The starting design was a 68-residue minibinder with three helices, set against the lineage-specific thermal regulator protein from Bacillaceae. All structures and binding effects described here were computed, not measured.

Target sequence: MMDERLKRLKHSLDETALGRLRFSEEKMETVINHIRKQEGERDIDVLLVVFQLLVYKKNGHHLTQQLRVRGITRFDGEEGRLYLLLHKLENQSYLSSSWESDVKYYRLTPKGQRLLKKYETTPGTKKTLFQPLLESVIHV

Starting binder: MTKREKFKKDIELMKELAEEYAGDFPSPELAERVFKAFKEFEEELDKTDDDNVDELKKSFYSFFLKYI

Folding the sequences together gives this model.
Amino acid sequence: MMDERLKRLKHSLDETALGRLRFSEEKMETVINHIRKQEGERDIDVLLVVFQLLVYKKNGHHLTQQLRVRGITRFDGEEGRLYLLLHKLENQSYLSSSWESDVKYYRLTPKGQRLLKKYETTPGTKKTLFQPLLESVIHV
Amino acid sequence: MTKREKFKKDIELMKELAEEYAGDFPSPELAERVFKAFKEFEEELDKTDDDNVDELKKSFYSFFLKYI
């Protein structure tokens, strides 16, 4: 009688330990997948904000300041990565640049404006519209 | 990677991109000033104590983000 109760208690504790370990591993995997999804959405959101900010022309300095106002600080201390992004978008004809008094300005082209408008009229397609562009301009 | 190393890599990236698009400058005089400034900031970084790198970074980006 006593030995059977002790045996059941030990078995229950072993199952509880395995259950906690298995639950912890599942929770960790879920957290990792959530972080990966959020990072992908953040990259698309950064690209979207760059498009929104360049409806009217801006030089790189003003663009960096407005990104910070929008809470985007990933380029702080690495502003060359923003410069790289702008040139890649220009090479794909989403942006154009112009010079005014030796200052370089960027602005959405009609192609860039059409992509932004598609998002604005069908927001559920954000990933479909911007993921291919993001993959073509983002390098580590 | 240290703040200094990250900044130095960023300077190199921006300089390489400016060289790739050197034909887009509105005059050879502006291009010369821009590339001279890259050299001057690289030299100044070598002389700058780690505690002062952030101040140099602010000056660098304030200058270059209007021209590239």

The binder's first helix lay along the target's E79 to N91 helix, touching it through D10, L13, M14, L17 and Y21. Binder residues F25, P26 and L30 gathered around the target's W99. The third helix and tail made backbone contacts with target residues G60, H61, G77, K104 and Y106.

The first variant combined L17V and L30V. In helix 1, L17 had rested on target Y83 and L84, and in helix 2, L30 on target W99 and D102. The pair was a predicted loss for binding. The binder shifted, with V17 meeting target Y83 and H87 and V30 only grazing D102. Valine may have been too short, though neither edit was tested alone.

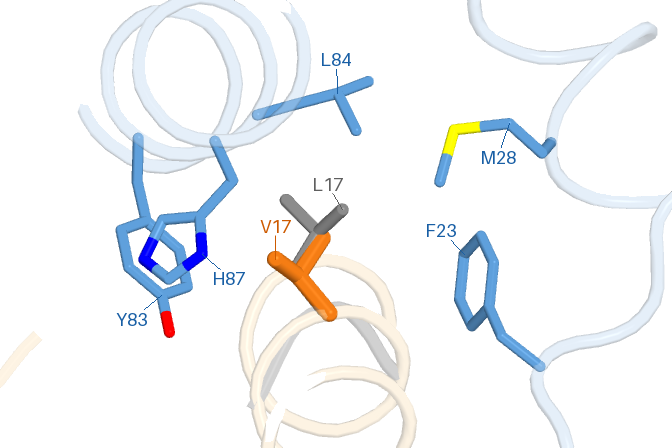
L17V near target Y83, L84 and H87, with the old binder laid onto the new pose, the old side chain gray, the new one orange and target residues blue. The close-ups each come from a single predicted structure, whose polar contacts are dashed; the text goes by what most predictions agree on, which may be fewer bonds.

N52E changed a helix 3 residue that had no lasting contact with the target. Against the running best, still the starting design, predicted binding was about the same. E52 also stayed clear of the target, and a new hydrogen bond from binder Y21 to target H87 brought no evident benefit.

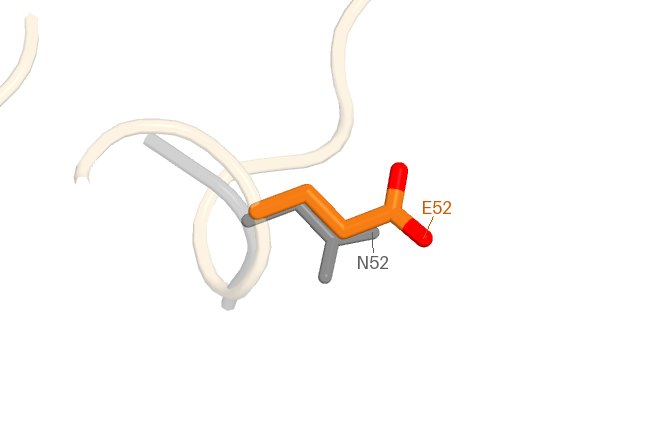
N52E, with no target residue close enough to draw.

L17F and Y67H came together, replacing the leucine on target Y83 and L84 and the helix 3 tyrosine on target D102. The models classed the pair as affinity-reducing. F17 added target H87 to its contacts and H67 hydrogen-bonded to the D102 backbone, but binder Y61 lost its hold on target G77. That loss may have outweighed the additions.

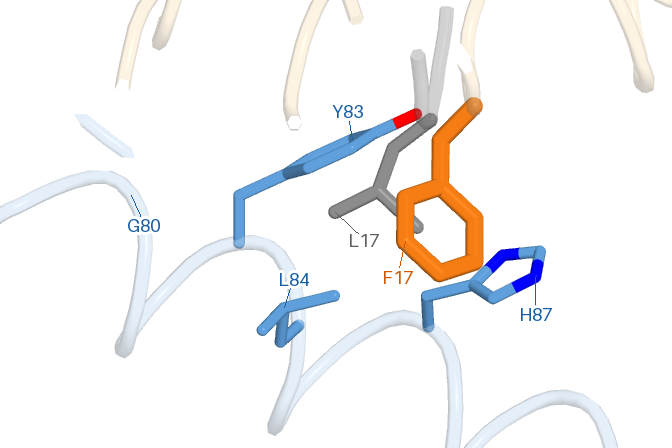
L17F beside target G80, Y83, L84 and H87.

K57Y replaced a helix 3 lysine that only brushed target G77. It was a large predicted loss for binding. The binder could no longer be placed reliably, perhaps because a bulky ring fits poorly beside that target loop.

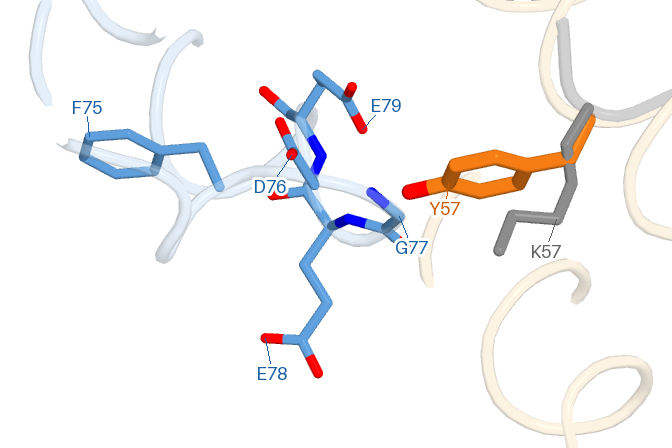
K57Y laid onto the earlier pose, near target D76, G77 and E78.

M14D altered the helix 1 methionine lying against target G80 and Y83. This was predicted to make a far poorer binder, and no dependable pose emerged. Burying a charge where a greasy side chain had covered glycine and an aromatic ring would probably be costly.

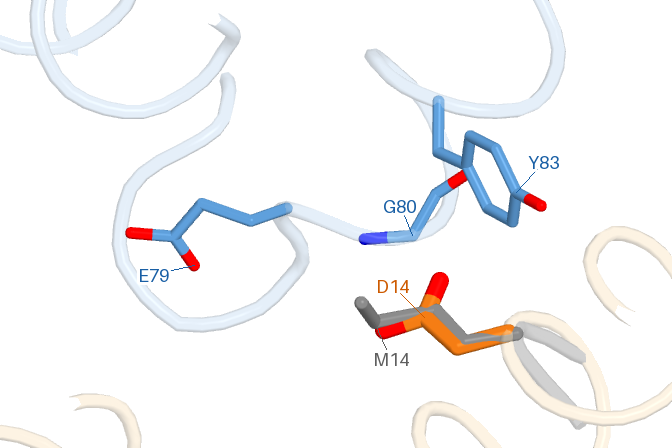
M14D laid onto the earlier pose, near target E79, G80 and Y83.

Y67K put lysine in place of the tyrosine on target D102. The edit came out as roughly affinity-neutral in the models. K67 still leaned on D102 and hydrogen-bonded to its backbone, but formed no salt bridge, suggesting that a nearby opposite charge is not enough.

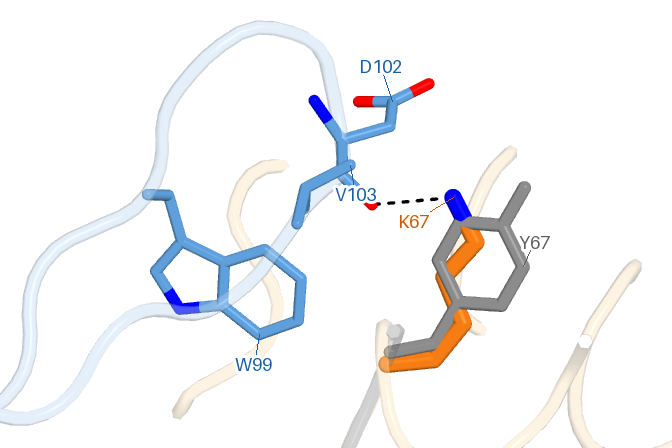
Y67K beside target W99, D102 and V103.

K57Q and Y67F changed the lysine skimming target G77 and the tyrosine on target D102. Together they were a predicted gain for binding and became the running best. Q57 settled against G77 and hydrogen-bonded to its backbone, F67 stayed on D102, and binder Y61 gained a bond to the target's E79 backbone. A firmer grip around G77 is a plausible reason, but the credit cannot be split between the edits.

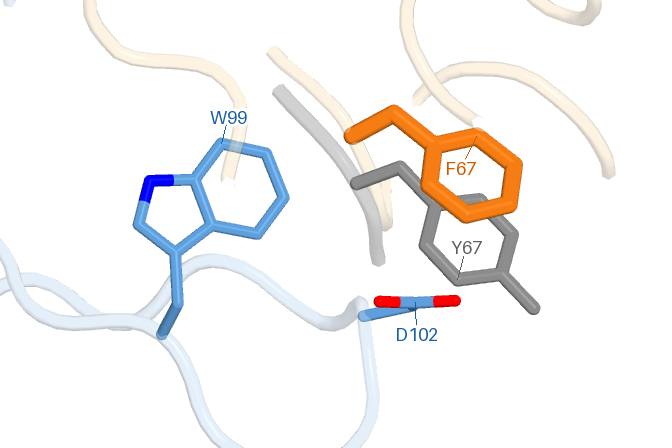
Y67F beside target W99 and D102.

L30R replaced the leucine against target W99 and D102. Compared with the new running best, it was expected to bind far more weakly. No trustworthy pose was found. Arginine might seem a partner for D102, but nonpolar contact with the tryptophan probably mattered more.

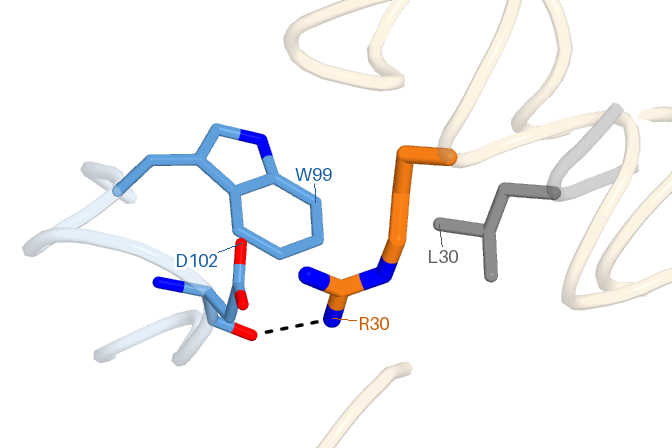
L30R beside target W99 and D102.

I68E changed the binder's terminal residue, which touched target Y83 and made a backbone hydrogen bond to Y106. The prediction was strongly affinity-reducing, with no convincing placement of the binder. A charged side chain likely suited this aromatic surface poorly.

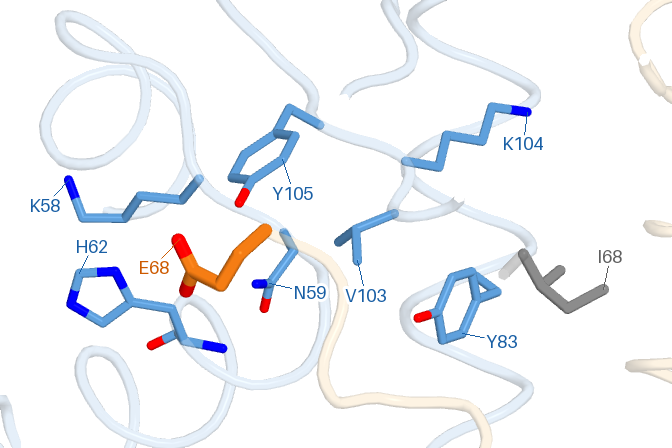
I68E laid onto the earlier pose, near target N59, Y83 and K104.

F25M and F67M removed two rings, one in the loop on target W99 and one on target D102. The result was a computed loss for binding. M25 kept its contact, but M67 only skimmed target W99, D102 and K104, and a new salt bridge from binder R33 to D102 did not compensate. Flexible methionines may fill this region less well than flat rings.

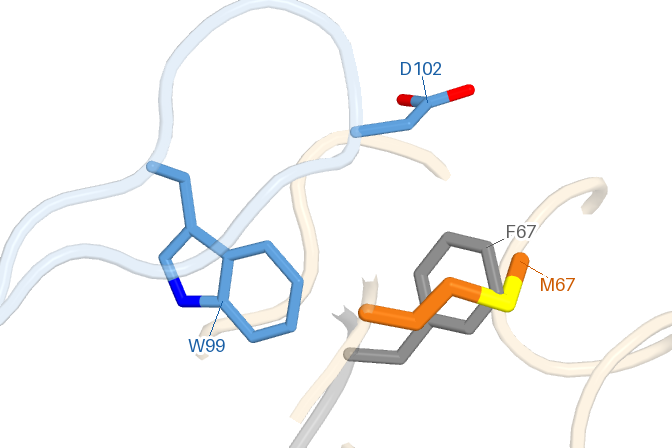
F67M beside target W99 and D102.

L30N put a small polar residue where leucine met target W99 and D102. It was predicted to leave a poorer binder. N30 hardly reached either partner, and binder Y61 lost its bond to the target's E79 backbone, although the R33 salt bridge appeared again. As with valine and arginine, the likely problem was losing leucine's nonpolar fit.

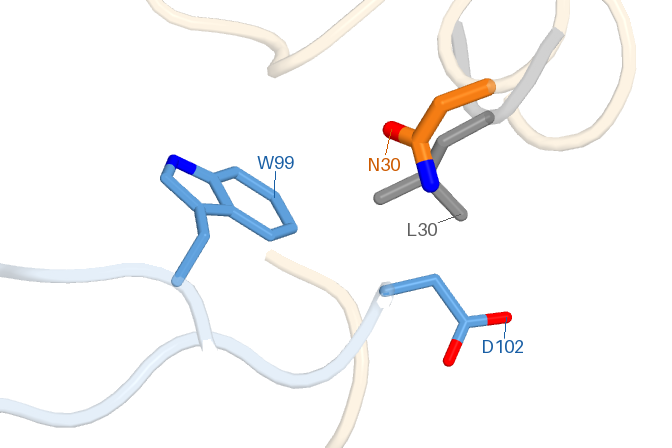
L30N near target W99 and D102, with the old binder laid onto the new pose.

Y61F removed the hydroxyl from a helix 3 tyrosine that lay on target G77 and E79 and hydrogen-bonded to both backbones. The models rated it affinity-reducing. F61 kept only its contact with E79. Binder D10 also lost its hold on target E78, E79 and G80, while binder K6 bonded to target G77 and binder F67 reached target W99. The hydroxyl seems to help organize this polar patch.

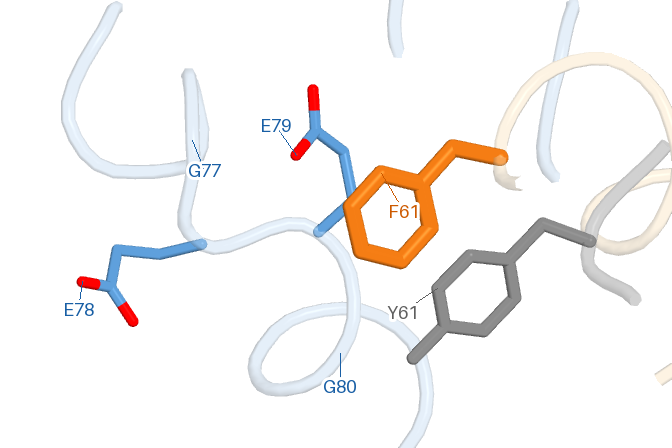
Y61F beside target G77, E78, E79 and G80.

I68V trimmed the isoleucine that touched target Y83 and bonded through its backbone to Y106. It was about binding-neutral in the prediction and was not kept. V68 preserved both interactions, which may explain the tolerance, though binder L17 lost touch with target H87.

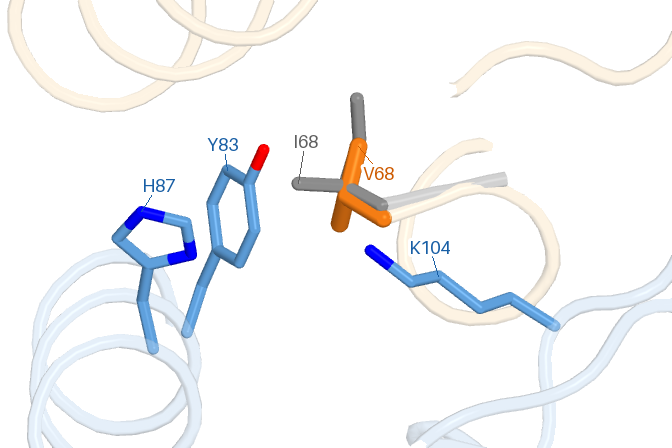
I68V beside target Y83, H87 and K104.

S62K lengthened a helix 3 residue that had no consistent target contact. It was predicted to make a better binder and joined the running best. K62 now lay against target H61, while binder Y61 gave up its bond to the target's E79 backbone. Lysine's reach probably extended the edge of the interface.

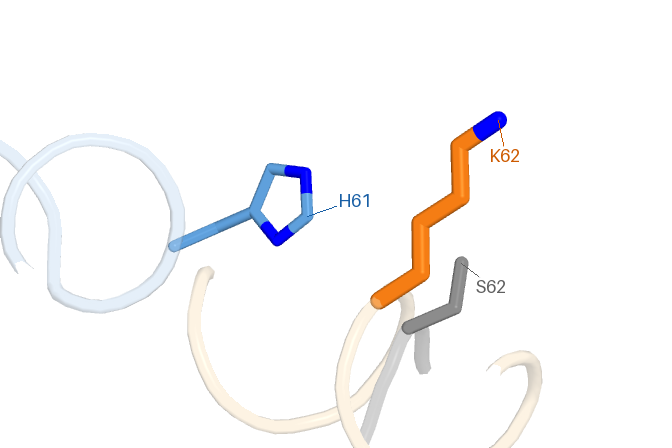
S62K beside target H61.

I68V was then tried with K62 in place, the isoleucine again starting in contact with target Y83 and Y106. This time it was modelled as affinity-reducing. V68 still touched Y83, but the backbone bond to Y106 was gone. An edit's effect can apparently depend on the rest of the design.

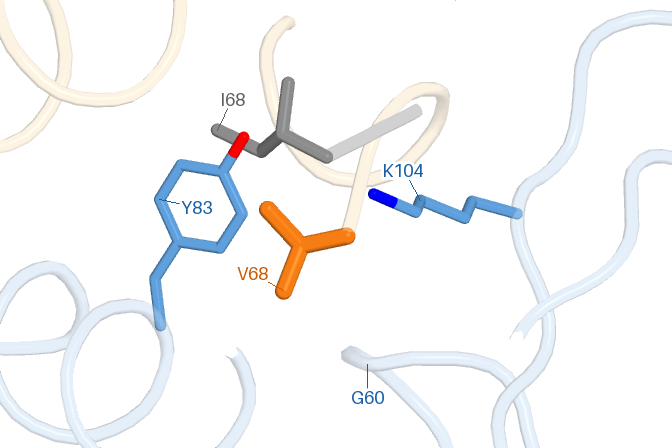
I68V beside target G60, Y83 and K104.

D24V changed the end of helix 1, where the aspartate's backbone hydrogen-bonded to target W99. It was a large computed loss for binding. That bond survived, and binder M14 lost contact with target Y83, which hardly explains so large a drop. Valine may have disfavored the turn out of the helix.

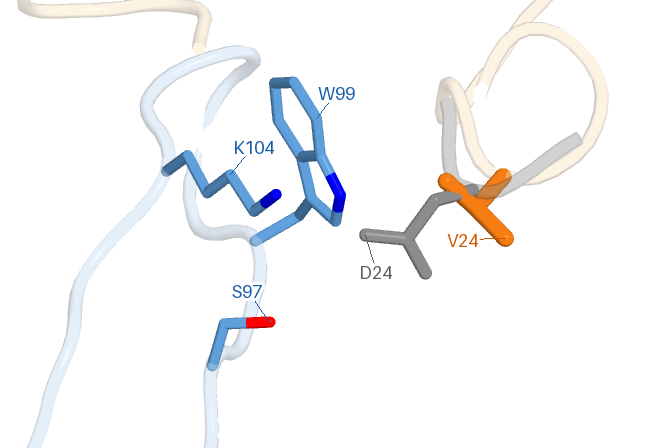
D24V beside target S97, W99 and K104.

L65G removed a helix 3 side chain that touched target G60, H61 and E79, at a position whose backbone bonded to those of G60 and H61. Against the running best, it was predicted to bind better, and it was carried forward. G65 kept both backbone bonds, and binder Y61 gained one to the target's E78 backbone. Glycine may have let the helix seat more comfortably, despite the lost side-chain contact.

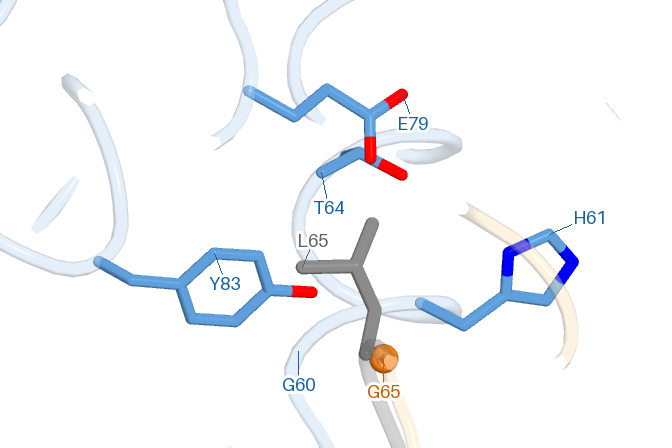
L65G beside target G60, H61, E79 and Y83.

D49P altered a loop residue with no persistent target contact. It was modelled as essentially affinity-neutral and was not kept. P49 likewise stayed off the target, so it probably had little to influence.

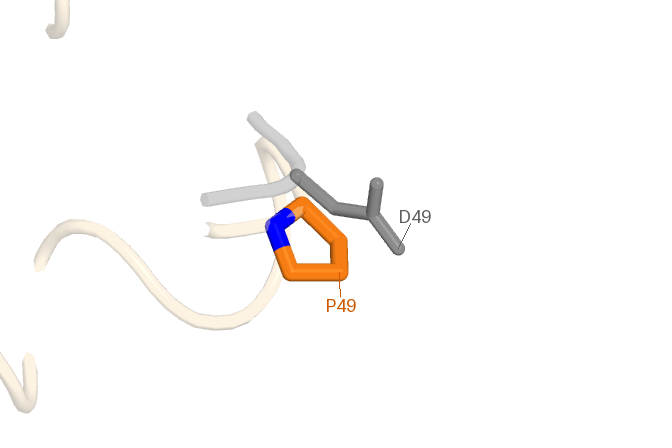
D49P, with no target residue close enough to draw.

The best design overall carried K57Q, S62K, L65G and Y67F. It was predicted to bind far better than the start, with a confidently modelled interface.

Final binder: MTKREKFKKDIELMKELAEEYAGDFPSPELAERVFKAFKEFEEELDKTDDDNVDELQKSFYKFFGKFI

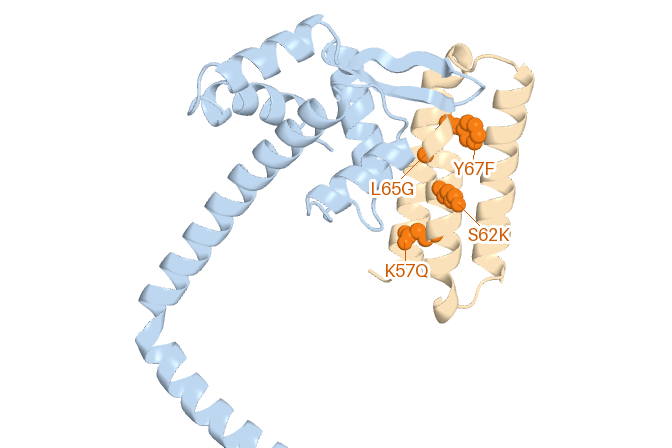
The final complex, with the target pale blue, the binder pale orange and side chains that differ from the start as orange spheres.

The predictions favor a binder with nonpolar side chains on two patches. Binder L13, M14, L17 and I68 cover the target helix around G80, Y83, L84 and H87, while binder F25, P26, L30 and F67 surround target W99. Full-sized hydrophobic residues are the safer choice here, and charges at binder positions 14, 30 and 68 are the clearest thing to avoid.

Around those patches, the models favor hydrogen bonds to the target backbone from G77 to G80, supplied by binder D10, Q57 and Y61 with its hydroxyl intact. Near target G60 and H61 they prefer the reach of lysine at binder position 62 and the smallness of glycine at 65, with the tail's backbone still bonded to target K104 and Y106. They disfavor tyrosine at binder position 57 and valine at 24, while edits away from the interface, at 49 and 52, made little predicted difference.